Antibody Fv against a Paracoccus RelE/ParE family toxin

The target is a Paracoccus toxin of the RelE/ParE family, part of a type II toxin-antitoxin system.

Target sequence: MGHILSEPAEEDYLQLYIEGVALFGRRQAEAYLDRLDRVLDLIGDNPLLGAVRGHLPGAPRSHLAGSHVILWDVAPDGTAFILRIRHQREDWQG

Starting Fv, heavy (HC) and light (LC) chains: VH: EVQLVQSGAEVKKPGASVKVSCKASGYTFTSHWMYWVRQAPGQGLEWIGEINPSDGITNFNEKFKSRATLTVDTSTSTAYLELSSLRSEDTAVYYCARYGKDDYWGQGTLVTVSS VL: DIQMTQSPSSLSASVGDRVTITCKASQNIFAELAWFQQKPGKAPKGLIRSALKLLSGVPSRFSGSGSGTDFTLTISSLQPEDFATYYCQQNFGHTSTFGQGTKVEIK

The site spans helix residues Glu19, Ala22, Leu23, Phe24, Gln28, Tyr32 and Arg35, strand residues Leu64 and His87, and loop residues Arg53, His55, Gly66, Ser67, Gln88, Arg89, Glu90 and Trp92. Binder residues are marked HC or LC, and all others are the target's. Numbering is sequential along each chain.

All structures and outcomes here are computed predictions, with no laboratory measurement behind them. Each mutant is built on and compared with the current lead, initially the starting Fv.

Mutant 1. The swaps are HC Tyr99 to Glu, LC Phe30 to Gly and LC Gly93 to Ala. The original residues respectively lie against Arg89, cover Ala31 and Tyr32, and make backbone hydrogen bonds to Ser67, Gln88 and Arg89. With these swaps in place, predicted binding is far worse. No reliable pose emerges. Lost aromatic packing or crowding at the glycine could each be responsible.

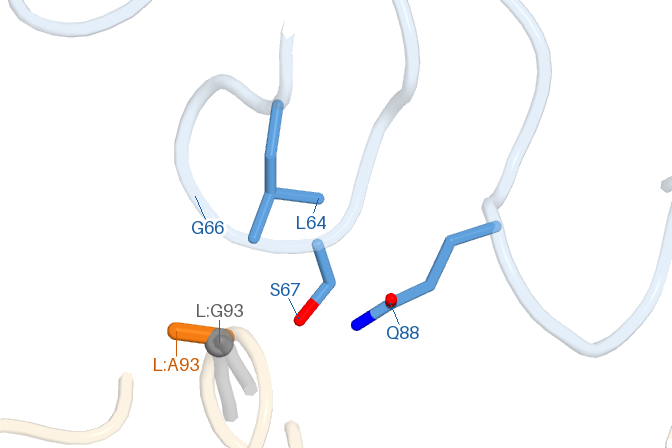
LC Gly93 to Ala laid onto the earlier pose, with the old residue gray, the new one orange and target Leu64, Gly66, Ser67 and Gln88 blue. In every panel, a dashed line is a polar contact in that particular model; the description keeps to bonds found in a majority of the models.

Mutant 2. HC Tyr99 to Phe and LC Phe30 to Leu come with LC Leu52 to Pro, in CDR-L2, where the leucine rests on Leu23 and Phe24. These render the modelled binder far less sticky. Its placement is uncertain. Proline may distort the loop, but the effects cannot be separated here.

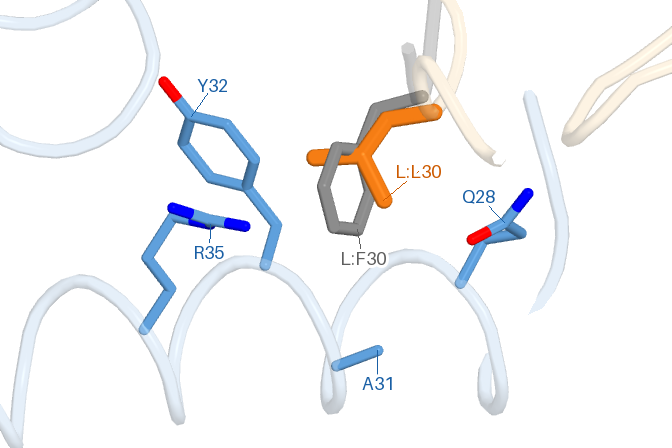
LC Phe30 to Leu laid onto the earlier pose, near target Ala31, Tyr32 and Arg35.

Mutant 3. LC Phe30 to Ser alone removes the CDR-L1 ring covering Ala31 and Tyr32. Under this swap, the predicted interface becomes weaker. Serine still reaches Tyr32 but loses Ala31, and probably buries less of the helix face.

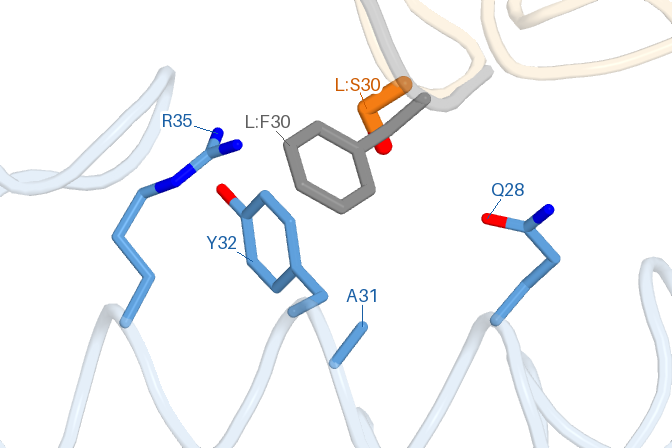
LC Phe30 to Ser, with target Gln28, Ala31, Tyr32 and Arg35.

Mutant 4. This combines HC Asn52 to Ser, HC Lys101 to Asp and LC His94 to Leu. The asparagine grazes target Trp92, the lysine meets Glu90 and pairs with Asp91, and the histidine leans on Leu64. The variant is expected to lose much of its affinity. No dependable pose shows which swap matters.

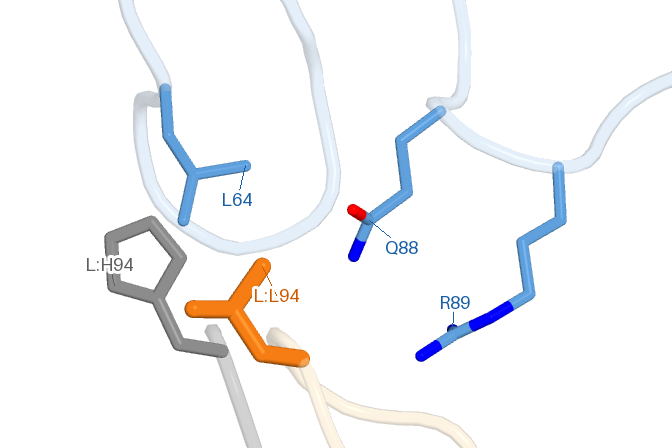
LC His94 to Leu, with target Leu64, Gln88 and Arg89.

Mutant 5. HC Asp55 to Asn neutralizes the CDR-H2 residue that forms a salt bridge with Arg53. With asparagine in place, the computed binding is far worse. The model cannot settle on a pose. Since the two side chains are similar in shape, the missing charge is the likely cause.

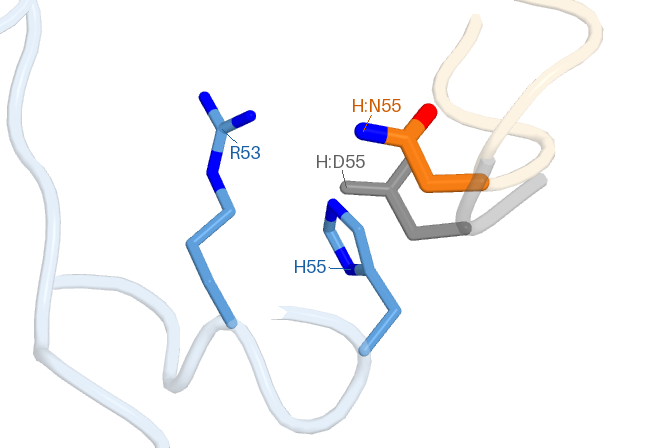
HC Asp55 to Asn, with target Arg53 and His55.

Mutant 6. LC Phe30 to Leu, now alone, replaces the ring on Ala31 and Tyr32 with a branched side chain. It renders the binder far less sticky in the prediction. No trustworthy pose remains. Hydrophobicity alone seems insufficient here, though the contacts do not explain why leucine fares worse than serine.

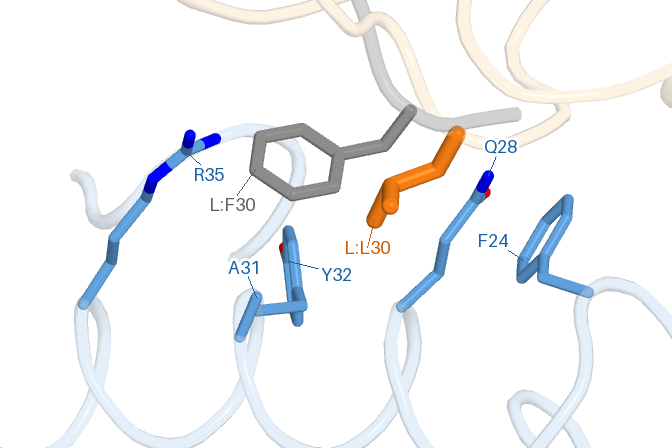
LC Phe30 to Leu, with target Phe24, Ala31 and Tyr32.

Mutant 7. HC Lys101 to Pro removes the CDR-H3 contact with Glu90 and the salt bridge to Asp91. Under this swap, the modelled interface is about as strong as before, and the current lead stays. Proline only brushes Glu90, so the salt bridge appears dispensable.

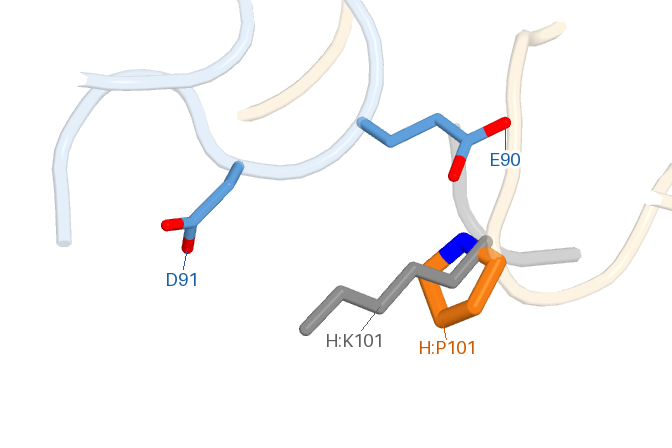
HC Lys101 to Pro, with target Glu90 and Asp91.

Mutant 8. The swaps are LC Asn28 to Asp, LC Ser50 to Ala and LC Phe92 to Ser. The asparagine skims Gln28, the serine hydrogen-bonds to Glu90, and the phenylalanine lies on Arg35 and Gly66. The variant is predicted to lose affinity. LC Asp28 gains a salt bridge to Arg35, but the hydrogen bond and ring packing vanish, and together those losses may outweigh it.

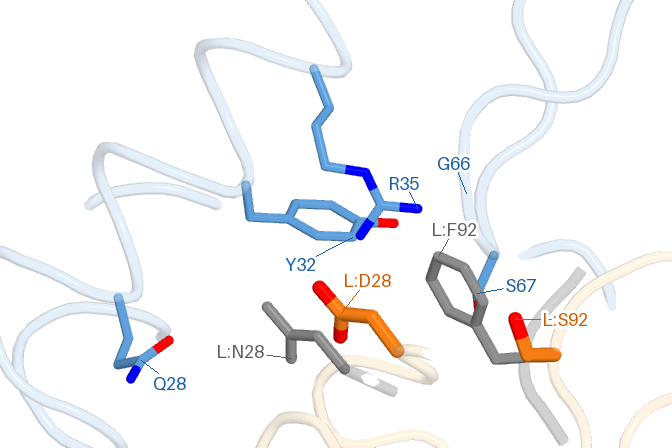
LC Phe92 to Ser and LC Asn28 to Asp, with target Gln28, Arg35 and Gly66.

Mutant 9. LC His94 to Ala trims the CDR-L3 side chain resting on Leu64. With alanine in place, predicted binding is better, and this becomes the current lead. Alanine hardly meets Leu64 or Arg89, but elsewhere HC Asp55 reaches His55, HC Ile57 reaches Arg53 and LC Phe30 reaches Phe24. Less bulk may let the Fv seat more closely.

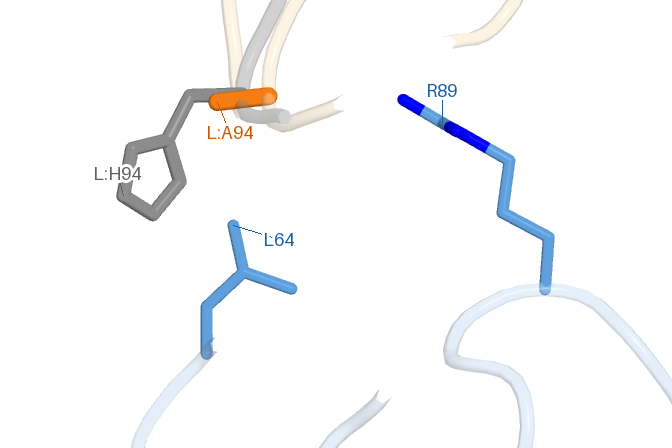
LC His94 to Ala, with target Leu64 and Arg89.

Mutant 10. LC Asn91 to Phe changes a CDR-L3 residue whose backbone hydrogen-bonds to Ser67 and Arg89. It leaves the modelled binder about as sticky as before and is not kept. Both bonds persist, probably because neither needs the side chain.

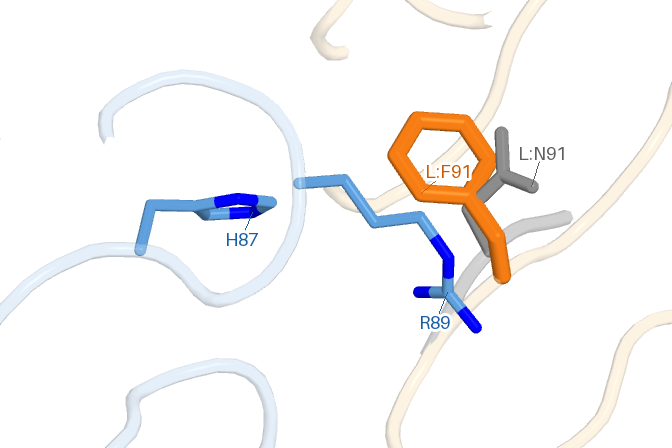
LC Asn91 to Phe, with target His87 and Arg89.

Mutant 11. LC Phe92 to Trp enlarges the ring on Arg35 and Gly66. Under this swap, the computed interface becomes stronger, giving a new current lead. Tryptophan keeps both contacts and adds Tyr32, so its broader face probably fills the space beside the helix better. HC Asn52 also settles against target Trp92.

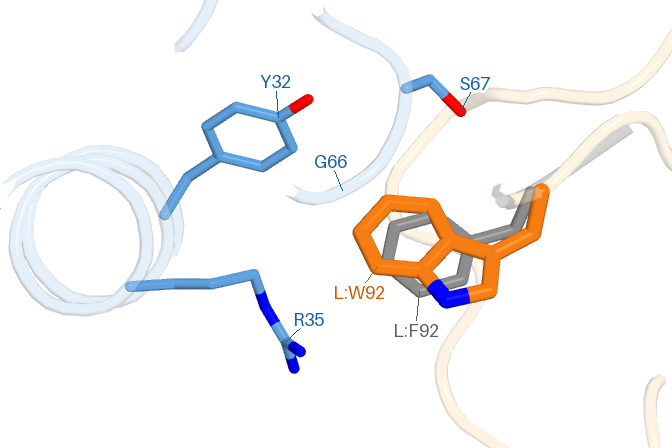
LC Phe92 to Trp, with target Tyr32, Arg35 and Gly66.

Mutant 12. The swaps are HC Tyr99 to Phe, HC Lys101 to Glu and LC Ser50 to Lys. In the current lead, the tyrosine contacts Arg89, the lysine only grazes Glu90, and the serine touches Leu23 and hydrogen-bonds to Glu90. The variant is expected to gain affinity, and all three swaps carry forward. Neither new HC residue holds a steady contact, while LC Lys50 lies along Leu23 and His87 and takes over the Glu90 salt bridge from LC Arg49. HC Tyr35 and the LC Thr95 backbone now engage Arg89. The new charge pair may help, but this mutant alone cannot assign credit.

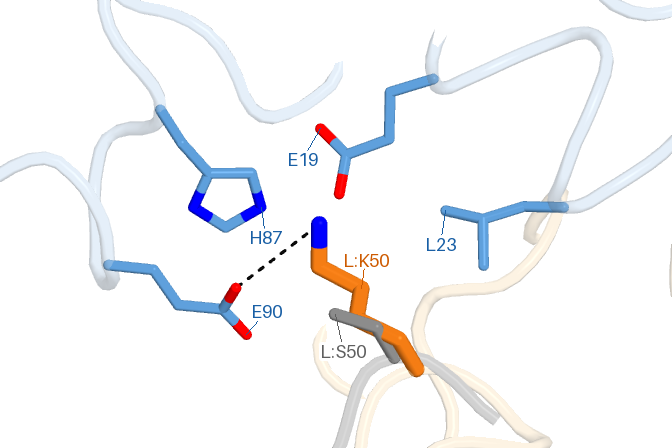
LC Ser50 to Lys, with target Leu23, His87 and Glu90.

Mutant 13. This combines HC Asn59 to Asp, LC Phe30 to Met and LC Glu32 to Asp. The asparagine brushes Gln88 and Arg89, the ring covers Phe24, Gln28 and Tyr32, and the glutamate touches Ser67 and hydrogen-bonds to His87. With these in place, predicted binding is far worse. The pose is unresolved. Losing the ring fits earlier results, though a shorter acid might also miss His87.

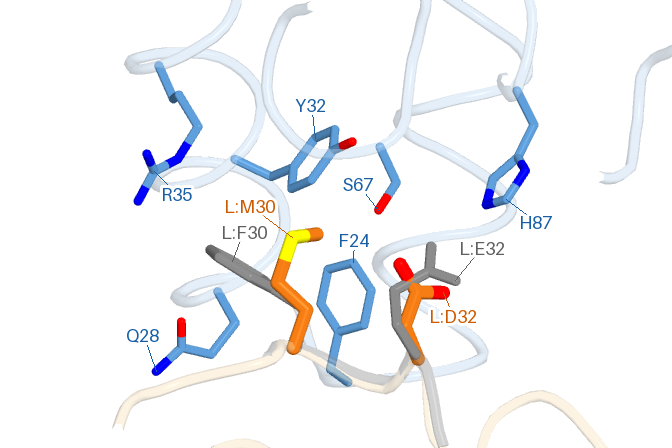
LC Phe30 to Met and LC Glu32 to Asp laid onto the earlier pose, near target Phe24, Tyr32 and His87.

Mutant 14. LC Lys50 to Ser restores the original residue in place of the lysine contacting Leu23, His87 and Glu90. This renders the modelled binder far less sticky. Serine keeps only Leu23, and the salt bridge from LC Lys53 to Glu19 also disappears. The lysine therefore seems essential in this background, probably supplying both reach and positive charge in an acidic neighborhood.

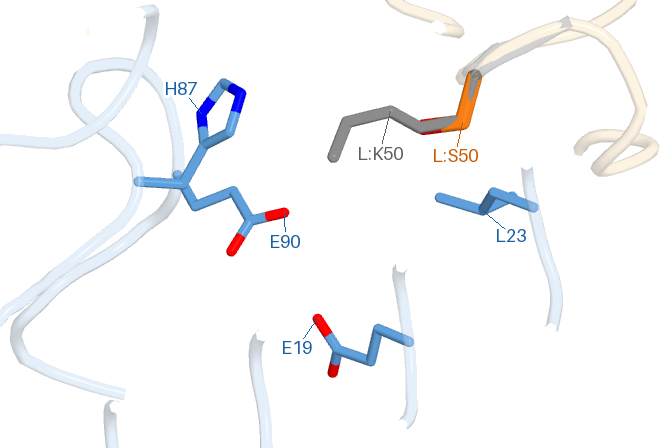
LC Lys50 to Ser, with target Glu19, Leu23, His87 and Glu90.

Mutant 15. HC Tyr35 to Trp enlarges a CDR-H1 ring lying against Arg89. Under this swap, the predicted interface becomes weaker. Tryptophan scarcely touches Arg89, and LC Thr95 loses its backbone bond to that residue. Despite new contacts at Arg35 and Ser67, the larger ring seems to disturb the fit around Arg89.

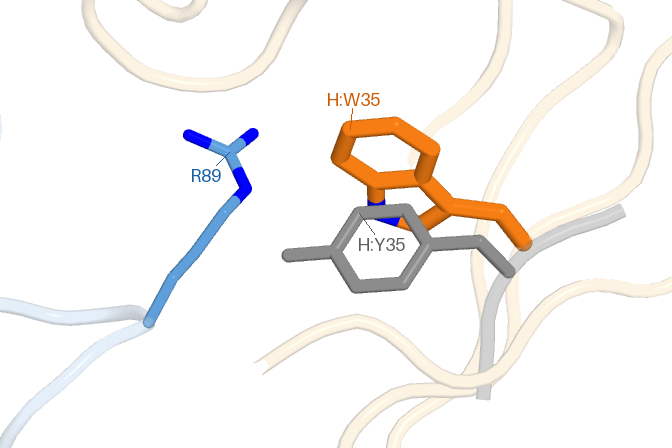
HC Tyr35 to Trp, with target Arg89.

Mutant 16. HC Asn52 to Gly changes a CDR-H2 residue that has no steady target contact in the current lead. The variant is predicted to lose affinity. Glycine makes no steady contact either, so the contacts offer no explanation. It may loosen the loop carrying HC Asp55.

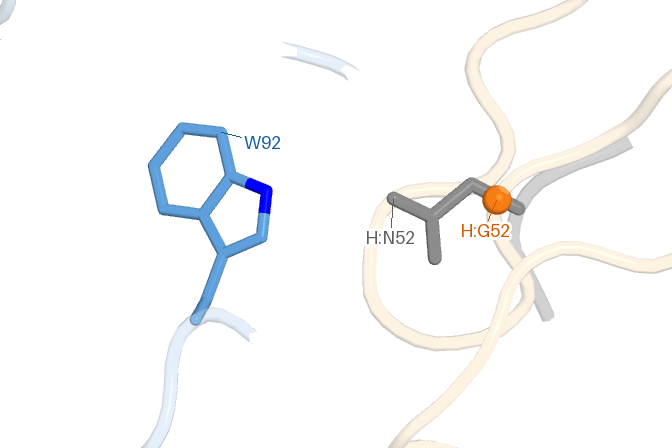
HC Asn52 to Gly, with target Trp92.

Mutant 17. The swaps are HC Tyr35 to Phe, HC Asp55 to Trp and LC Lys53 to Arg. The tyrosine contacts Arg89, the aspartate pairs with Arg53 and touches His55, and the lysine pairs with Glu19. With these in place, computed binding is worse. HC Phe35 keeps its contact, and HC Trp55 spreads over target Arg53, His55, Leu56, Leu71 and Trp92. However, the salt bridges to Arg53 and Glu19 go, as does that from LC Lys50 to Glu90. The added packing apparently cannot compensate.

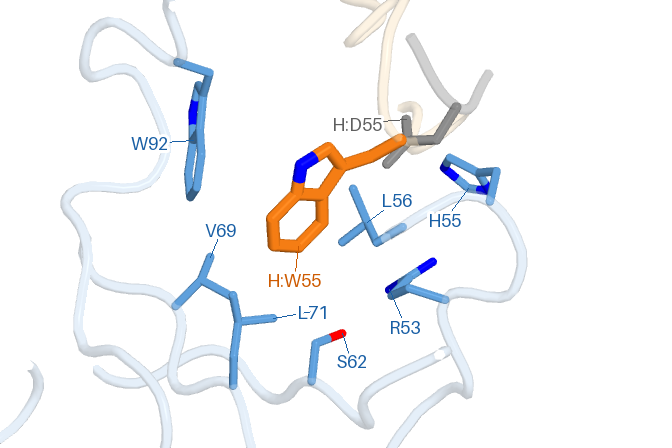
HC Asp55 to Trp, with target Arg53, His55, Leu56, Leu71 and Trp92.

Mutant 18. This combines HC Ser31 to Met, HC Trp33 to Arg and LC Gly93 to Leu. The serine skims target Trp92, the tryptophan lies on Gln88 and Arg89 and hydrogen-bonds to the Gln88 backbone, and the glycine backbone bonds to Ser67 and Arg89. These render the binder far less sticky in the prediction. No credible pose is found. Repulsion from Arg89 and crowding by leucine are both plausible, but neither is isolated.

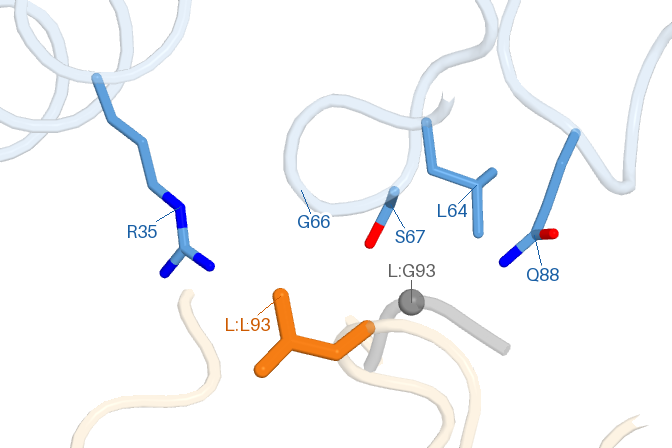
LC Gly93 to Leu, with target Leu64, Gly66, Ser67 and Gln88.

The best design overall is mutant 12, with a confidently modelled interface and far better predicted binding than the start. It carries HC Tyr99 to Phe, HC Lys101 to Glu, LC Ser50 to Lys, LC Phe92 to Trp and LC His94 to Ala.

Final sequence: VH: EVQLVQSGAEVKKPGASVKVSCKASGYTFTSHWMYWVRQAPGQGLEWIGEINPSDGITNFNEKFKSRATLTVDTSTSTAYLELSSLRSEDTAVYYCARFGEDDYWGQGTLVTVSS VL: DIQMTQSPSSLSASVGDRVTITCKASQNIFAELAWFQQKPGKAPKGLIRKALKLLSGVPSRFSGSGSGTDFTLTISSLQPEDFATYYCQQNWGATSTFGQGTKVEIK

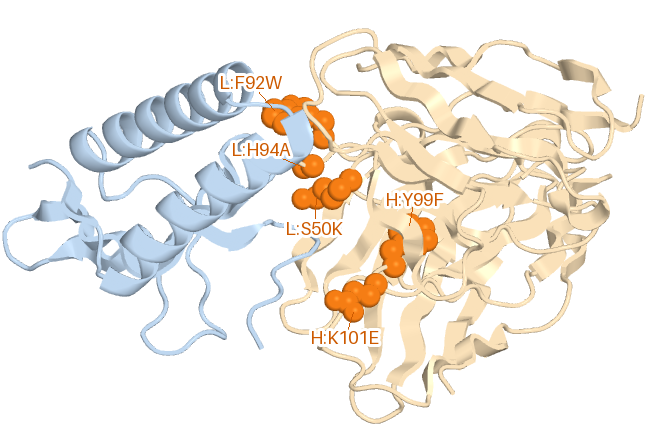
The final complex, with the target pale blue, the binder pale orange and side chains that differ from the start as orange spheres.

Against this target, the predictions favor aromatic rings on the helices: LC Phe30 over Phe24 and Tyr32, and LC Trp92 over Tyr32, Arg35 and Gly66. They favor complementary charges, with HC Asp55 at Arg53, LC Lys50 at Glu90 and, on less direct evidence, LC Lys53 at Glu19. Arg89 is held by HC Trp33, HC Tyr35, HC Glu50 and the CDR-L3 backbone, where a small residue suits LC position 94. LC position 91 and HC position 101 appear more tolerant.

The predictions argue against losing the LC Phe30 ring, neutralizing HC Asp55, returning LC Lys50 to serine, enlarging HC Tyr35 or putting glycine at HC position 52. LC Gly93 is probably best left alone, although it is only ever changed alongside other residues.